Engineer: A phenylalanine on a helix of the target, the bacterial alginate biosynthesis protein AlgA, meets both helices of our minibinder. What can substitutions do for the interface around it?

Target: MKKSAFPRSKFVLDMRQILQVMKMGKMTQCPWGSFEVLSETAGHKVKRIIVEPGGGLSLQLHHFRSEHWFVVAGTGDVTVGDKIISLSAGGSVDIPAKVKHRVLNHADGHLVIIEVQTGARCDDGDIERFEDLYGRI

Starting binder: MNAAQAEEMIRMNQEELALLRRLLAEAIREGDSPERIREIREDIEFIIEAIEFFREELRELRRLAQ

Predicted structure:
């Protein structure tokens, strides 16, 4: 005989599916390019980030999450703390919480990064910007 | 989606949040299992996230309409 668990709200279950689909299929446009959420659960978020030629992410930090950047295509000049490193396809870098970071795409092609976020909070509001090519400070 | 749809999503999720908060209070008062209480809290946290998601969608839709 099969025992039922406590029923979860159907609205909540349906909304979880809706948000998962909307986030996974949504390209979010930004001044520097775009990103798409590939996976999100409690404690992690995965994004595909596309930086247009000549574009760059703001110099920023996050208080409650760490990030791992893996370059899929293109080349980027990555700032992590006091270091600047050049990464190309196959390269990666770890970005601890509270460490200033950015990437600049000085090449002619798109820079494509898979970003894995982990931590207590992976919401997009956890950001402090210090320099921005597009005036969002 | 359009702005009216985003507004409706926000309203529906706000109604669910109110229901879940009442369910949480009842579960605590009735001494329900820690597992059930945790599940209700998790659903509350998710619905708050959903409200914020649709609020951001609504802001972007209004910005694009300018």

Analyst: That residue is the target's F11. Every structure and effect here is computed, with no experimental confirmation. Each candidate alters one binder residue in the incumbent, the best design so far; the residues it touches are the target's.

Engineer: M12, in the binder's first helix, rests on F11. Is M12I a gain-of-affinity substitution?

Analyst: No, predicted affinity is about unchanged. Isoleucine also reaches F11, so either hydrophobic side chain seems adequate.

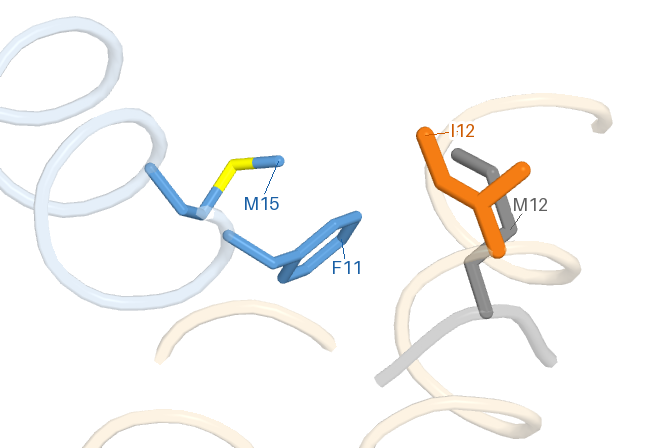
M12I beside target F11 and M15, with the old side chain gray, the new one orange and target residues blue. Here and below, any dashes link polar atoms that lie close in one sampled model; some don't hold up in repeat predictions, and the text doesn't count them.

Engineer: F53, in the second helix, lies against L19, M22 and K23. What happens to binding with F53L?

Analyst: Modelled binding gets weaker. Leucine keeps the same partners, but probably covers them less fully than the ring.

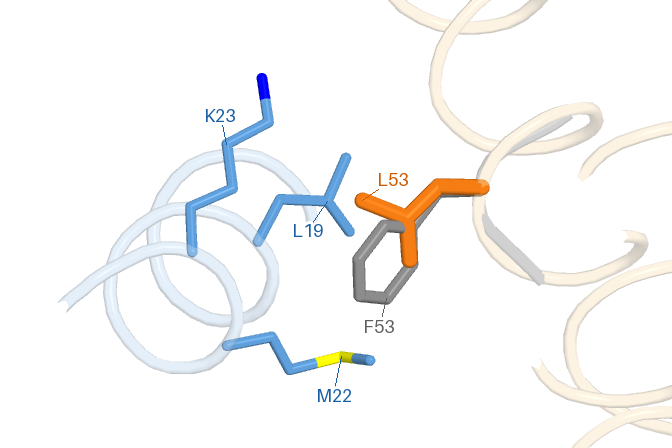
F53L with target L19, M22 and K23.

Engineer: E42, on that helix too, only grazes R8 and R16. Does E42M weaken binding?

Analyst: No, it is predicted to strengthen it, and this candidate becomes the incumbent. Methionine settles against F64, R121, D123 and D126, while binder R38 gains a hydrogen bond to H63 and binder D43 loses its salt bridge to R16. An uncharged, flexible chain likely suits loops that combine an aromatic ring with acidic residues.

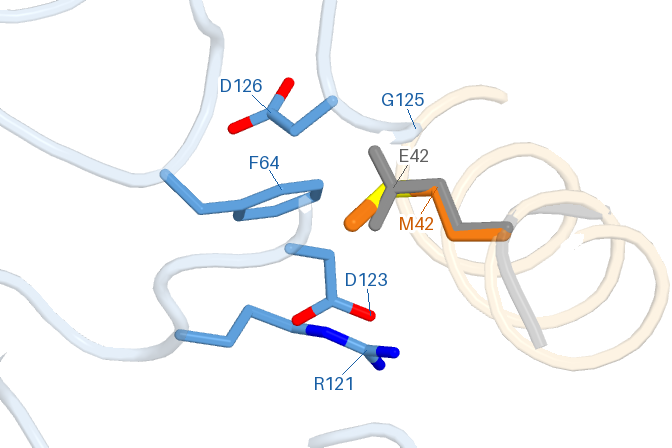
E42M with target F64, R121, D123, G125 and D126.

Engineer: L23, in the first helix, touches F6. Would L23Q raise affinity?

Analyst: No, computed affinity is much the same. Glutamine finds no lasting partner, suggesting that the leucine contact adds little.

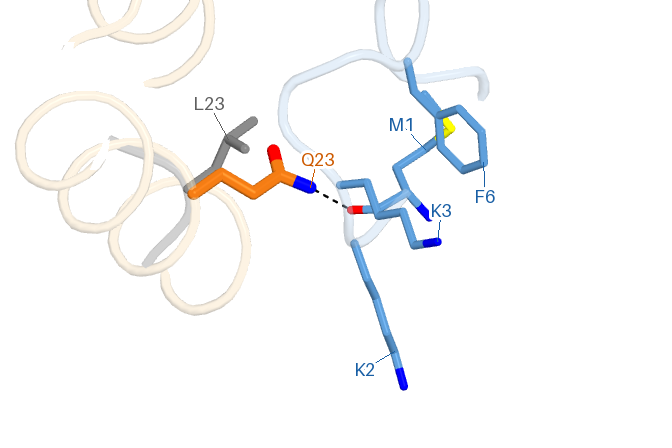
L23Q near target M1, K2, K3 and F6.

Engineer: D43, in the second helix, forms salt bridges with R8 and R121, touches V12 and sits near the like-charged D123. What if we go with D43E?

Analyst: Predicted binding hardly moves. Glutamate keeps only V12, but binder E39 picks up a salt bridge to R8, which may compensate.

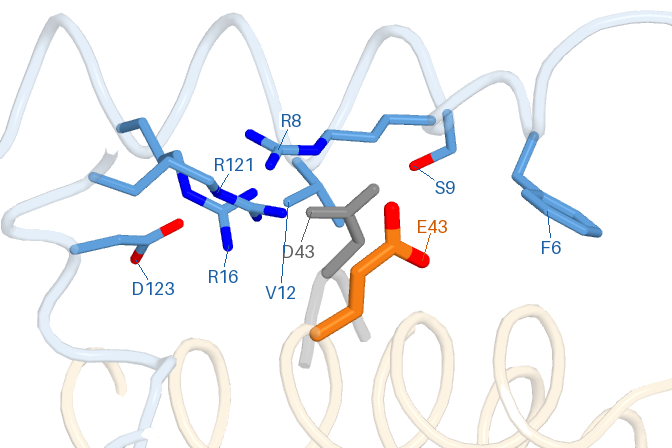
D43E among target R8, V12, R16, R121 and D123.

Engineer: M9, in the first helix, just brushes M15 and I18. Does M9L cost us binding?

Analyst: No, modelled binding looks unaffected. Leucine only skims M15, so one marginal contact apparently replaces another.

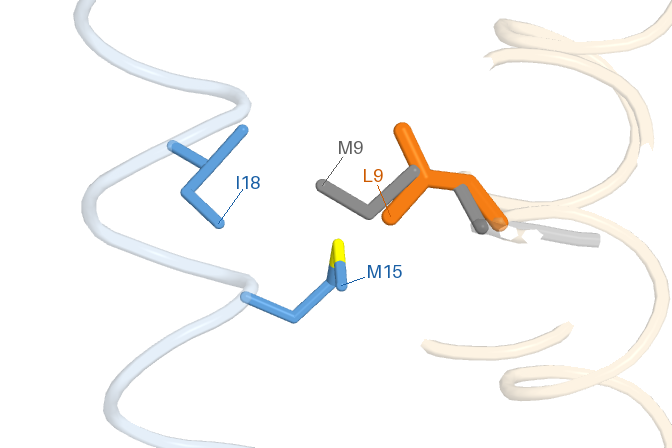
M9L near target M15 and I18.

Engineer: Back to F53, on L19, M22 and K23. Is F53D a gain-of-affinity substitution?

Analyst: No, it sharply reduces predicted affinity. Aspartate forms a salt bridge with K23 but leaves L19 and M22. The charge pair seems a poor trade for that hydrophobic cover.

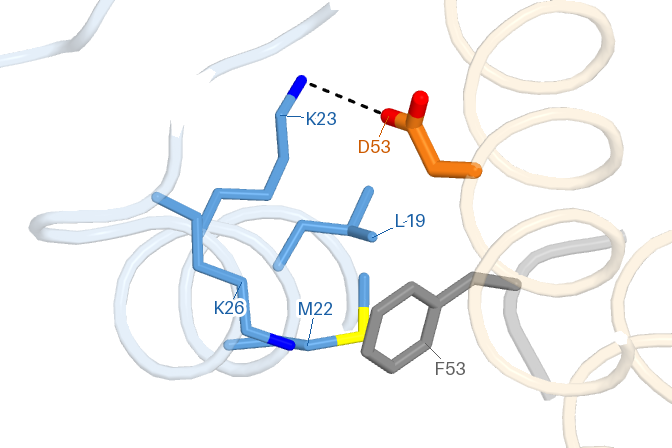
F53D with target L19, M22, K23 and K26.

Engineer: What happens with D43F, replacing the acid that pairs with R8 and R121?

Analyst: Binding is expected to get much weaker. The prediction yields no reliable placement of the binder, so there are no new contacts to interpret.

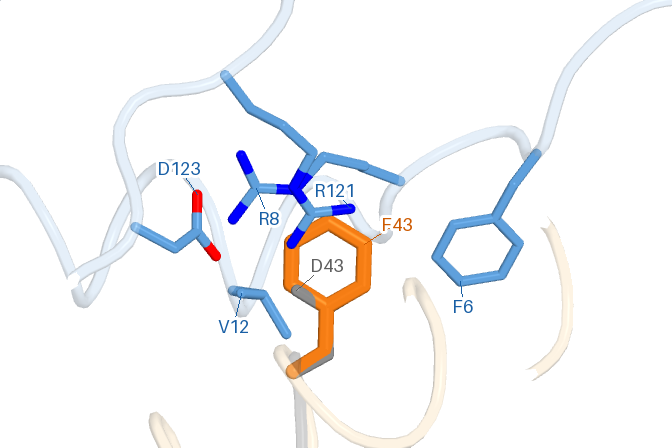
D43F laid onto the incumbent's pose, near target R8, V12, R121 and D123.

Engineer: Does D43Y, at that same spot between the arginines, weaken binding?

Analyst: Yes, severely in the prediction, and again the binder's placement is uncertain. Since glutamate is tolerated, the position may need an acid, lack room for a ring, or both.

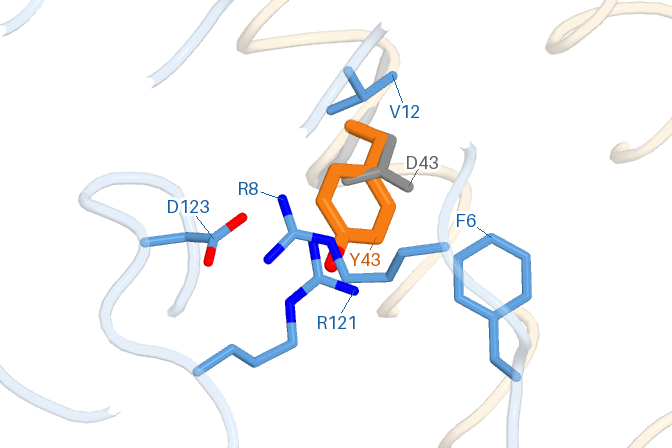
D43Y laid onto the incumbent's pose, near target R8, V12, R121 and D123.

Engineer: F54, in the second helix, contacts M15, L19 and M22. Does F54G improve affinity?

Analyst: No, computed affinity stays about level. Glycine has no stable contact, while binder M9 gains M15 and other contacts shift. These changes don't clearly explain why losing a whole ring is tolerated.

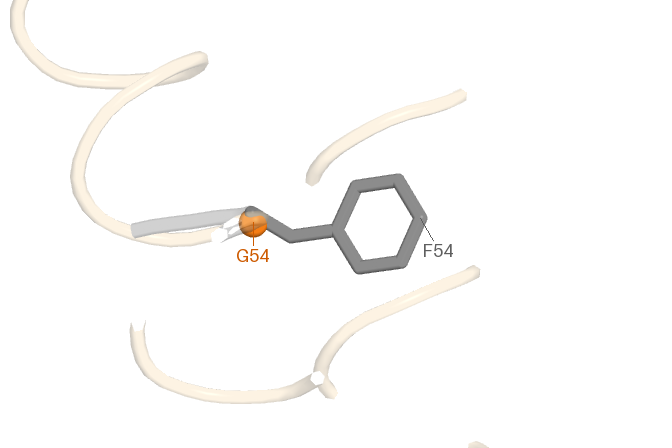
F54G, with no target residue close enough to draw.

Engineer: R36, early in the second helix, leans on F6. What does R36Y do to binding?

Analyst: It improves in the prediction, giving a new incumbent that retains E42M. Tyrosine lies along K3, S4, A5 and F6, and binder loop residues D32 and S33 gain hydrogen bonds to the K3 backbone, though binder R38 loses its bonds to H63 and E128. The ring plausibly gives the target's N-terminal loop a flat surface to settle on.

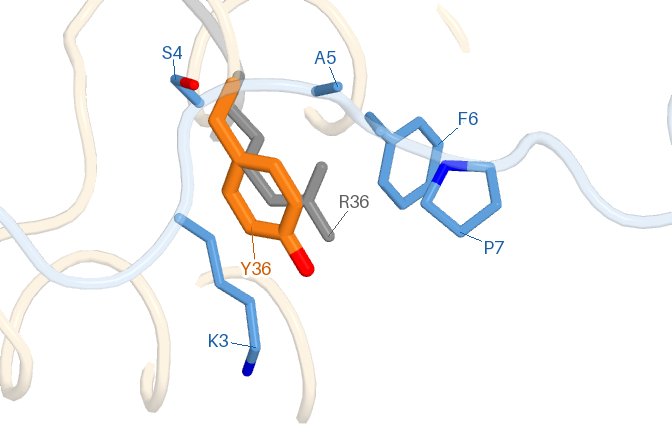
R36Y along target K3, S4, A5, F6 and P7.

Engineer: In this incumbent, L23 has no consistent partner. Does L23Q weaken binding now?

Analyst: No, predicted binding again looks unaffected. Glutamine merely grazes F6, so the position still appears peripheral.

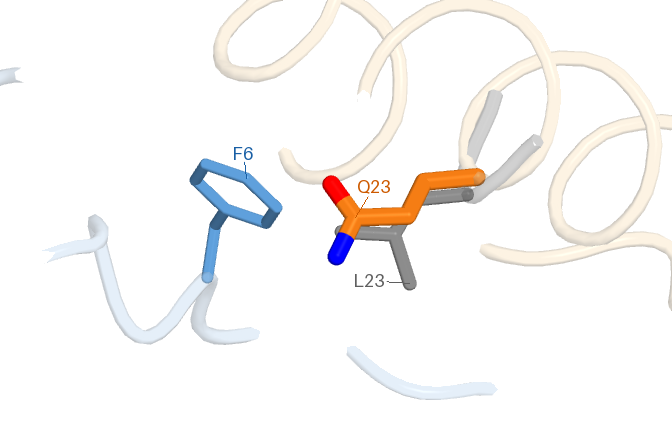
L23Q near target F6.

Engineer: E49, in the second helix, now sits against D124, another acid. Is E49Y a gain-of-affinity substitution?

Analyst: Yes, modelled affinity improves, and Y49 joins M42 and Y36 in the incumbent. Tyrosine touches both L19 and D124, while binder E56 and E57 gain packing on Q29 and K26. Relief of charge repulsion and added hydrophobic contact probably both help.

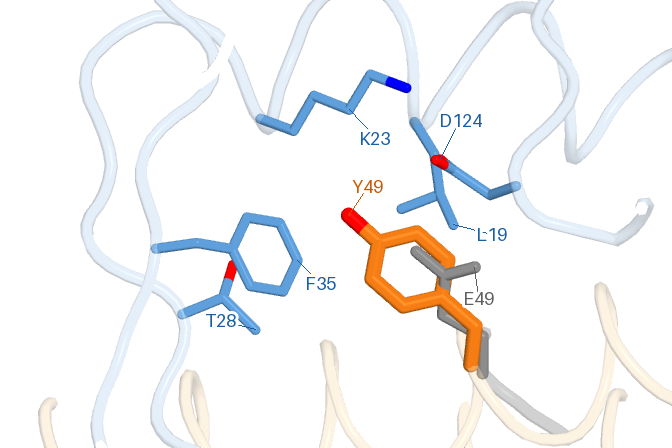
E49Y with target L19, K23, T28, F35 and D124.

Engineer: I40, a turn along from binder Y36, also contacts F6. What happens if we take I40S?

Analyst: Predicted binding gets weaker. Serine loses F6, and the hydrogen bonds from binder D32 and S33 to K3 disappear. Isoleucine likely helps hold that whole target loop in place.

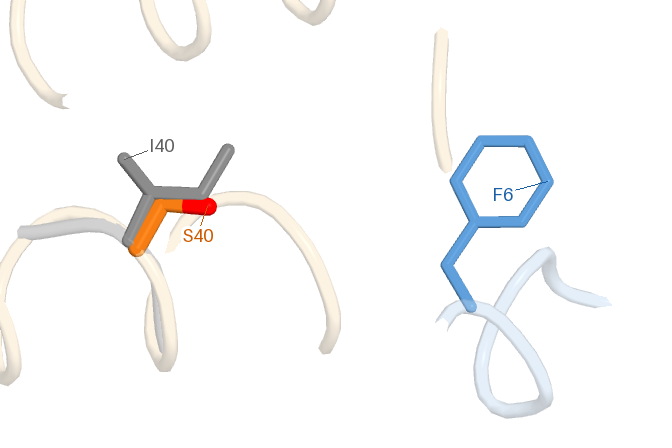
I40S beside target F6.

Engineer: E45, midway along the second helix, rests on G125 and I127. Does E45D weaken binding?

Analyst: Yes, by a large margin in the prediction. Aspartate scarcely reaches either residue, and binder E56 loses Q29. The charge is the same, so length probably matters; aspartate's lower helix propensity may contribute too.

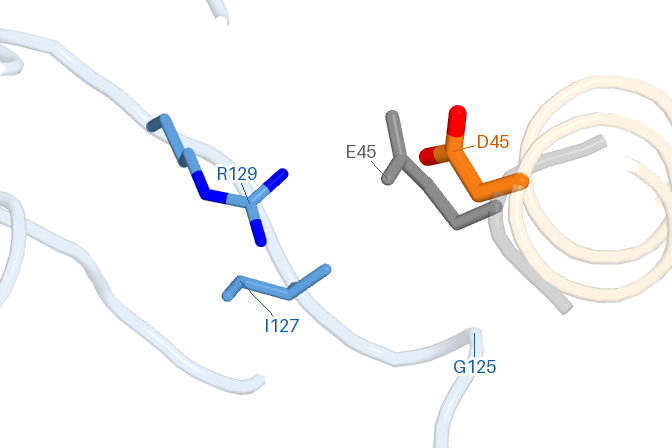
E45D near target G125, I127 and R129.

Engineer: A3, near the start of the first helix, has no regular target contact. Would A3I increase affinity?

Analyst: No, expected affinity is essentially unchanged. Isoleucine finds no partner either, presumably being too far from the target.

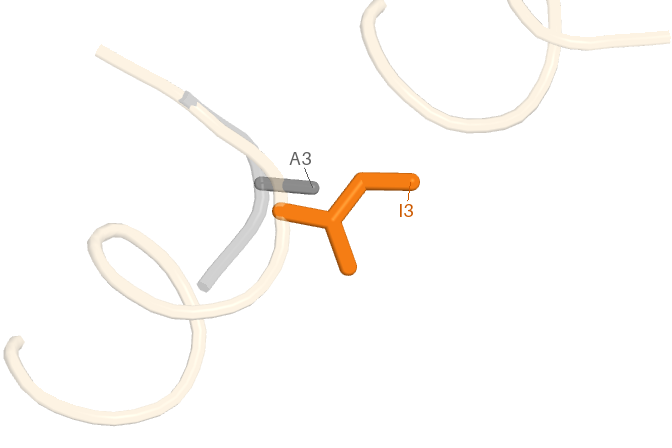
A3I, with no target residue close enough to draw.

Engineer: F53 now touches K26 as well as L19, M22 and K23. What happens to binding with F53E?

Analyst: Computed binding gets far weaker. Glutamate makes a salt bridge to K23 and a hydrogen bond to T28, but gives up L19, M22 and K26. Together with aspartate and leucine, this suggests a need for broad hydrophobic coverage that polar bonds cannot replace.

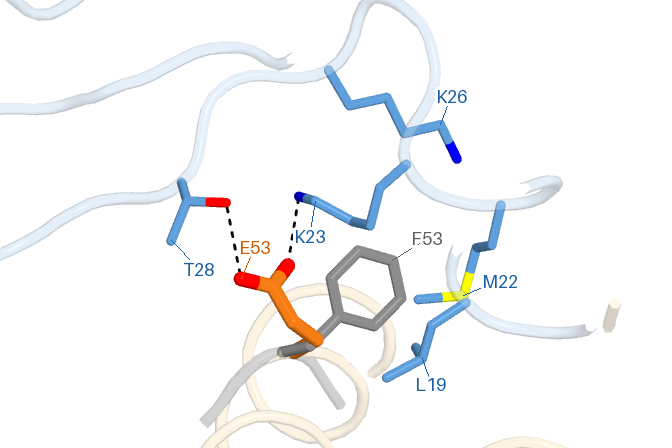
F53E with target L19, M22, K23, K26 and T28.

Engineer: Which design comes out best overall?

Analyst: The one carrying R36Y/E42M/E49Y. Its predicted binding is far better than the starting binder's, and its interface is modelled with confidence.

Final binder: MNAAQAEEMIRMNQEELALLRRLLAEAIREGDSPEYIREIRMDIEFIIYAIEFFREELRELRRLAQ

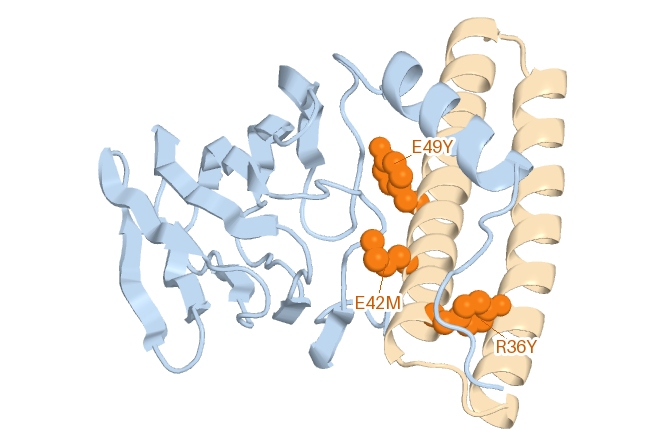
The final complex, with the target pale blue, the binder pale orange and the substituted side chains as orange spheres.

Engineer: So what does this target want from a binder?

Analyst: The predictions favor a second helix that joins the target's hydrophobic helix face to the surrounding loops. On that face, they favor phenylalanine at binder position 53 over L19 and M22, and tyrosine at 49 between L19 and D124. The target's N-terminal loop suits tyrosine at 36 and isoleucine at 40, both against F6. The loops bearing F64 and D123 through I127 suit methionine at 42 and the reach of glutamate at 45. Position 43 does well with either acid beside the target's arginines.

They disfavor rings at 43, acids or the smaller leucine at 53, and shortening 40 or 45. Where methionine and tyrosine cover the acidic loop, at 42 and 49, glutamate fares worse. Binder positions 3, 9, 12, 23 and 54 tolerate the substitutions tried, with no clear predicted gain.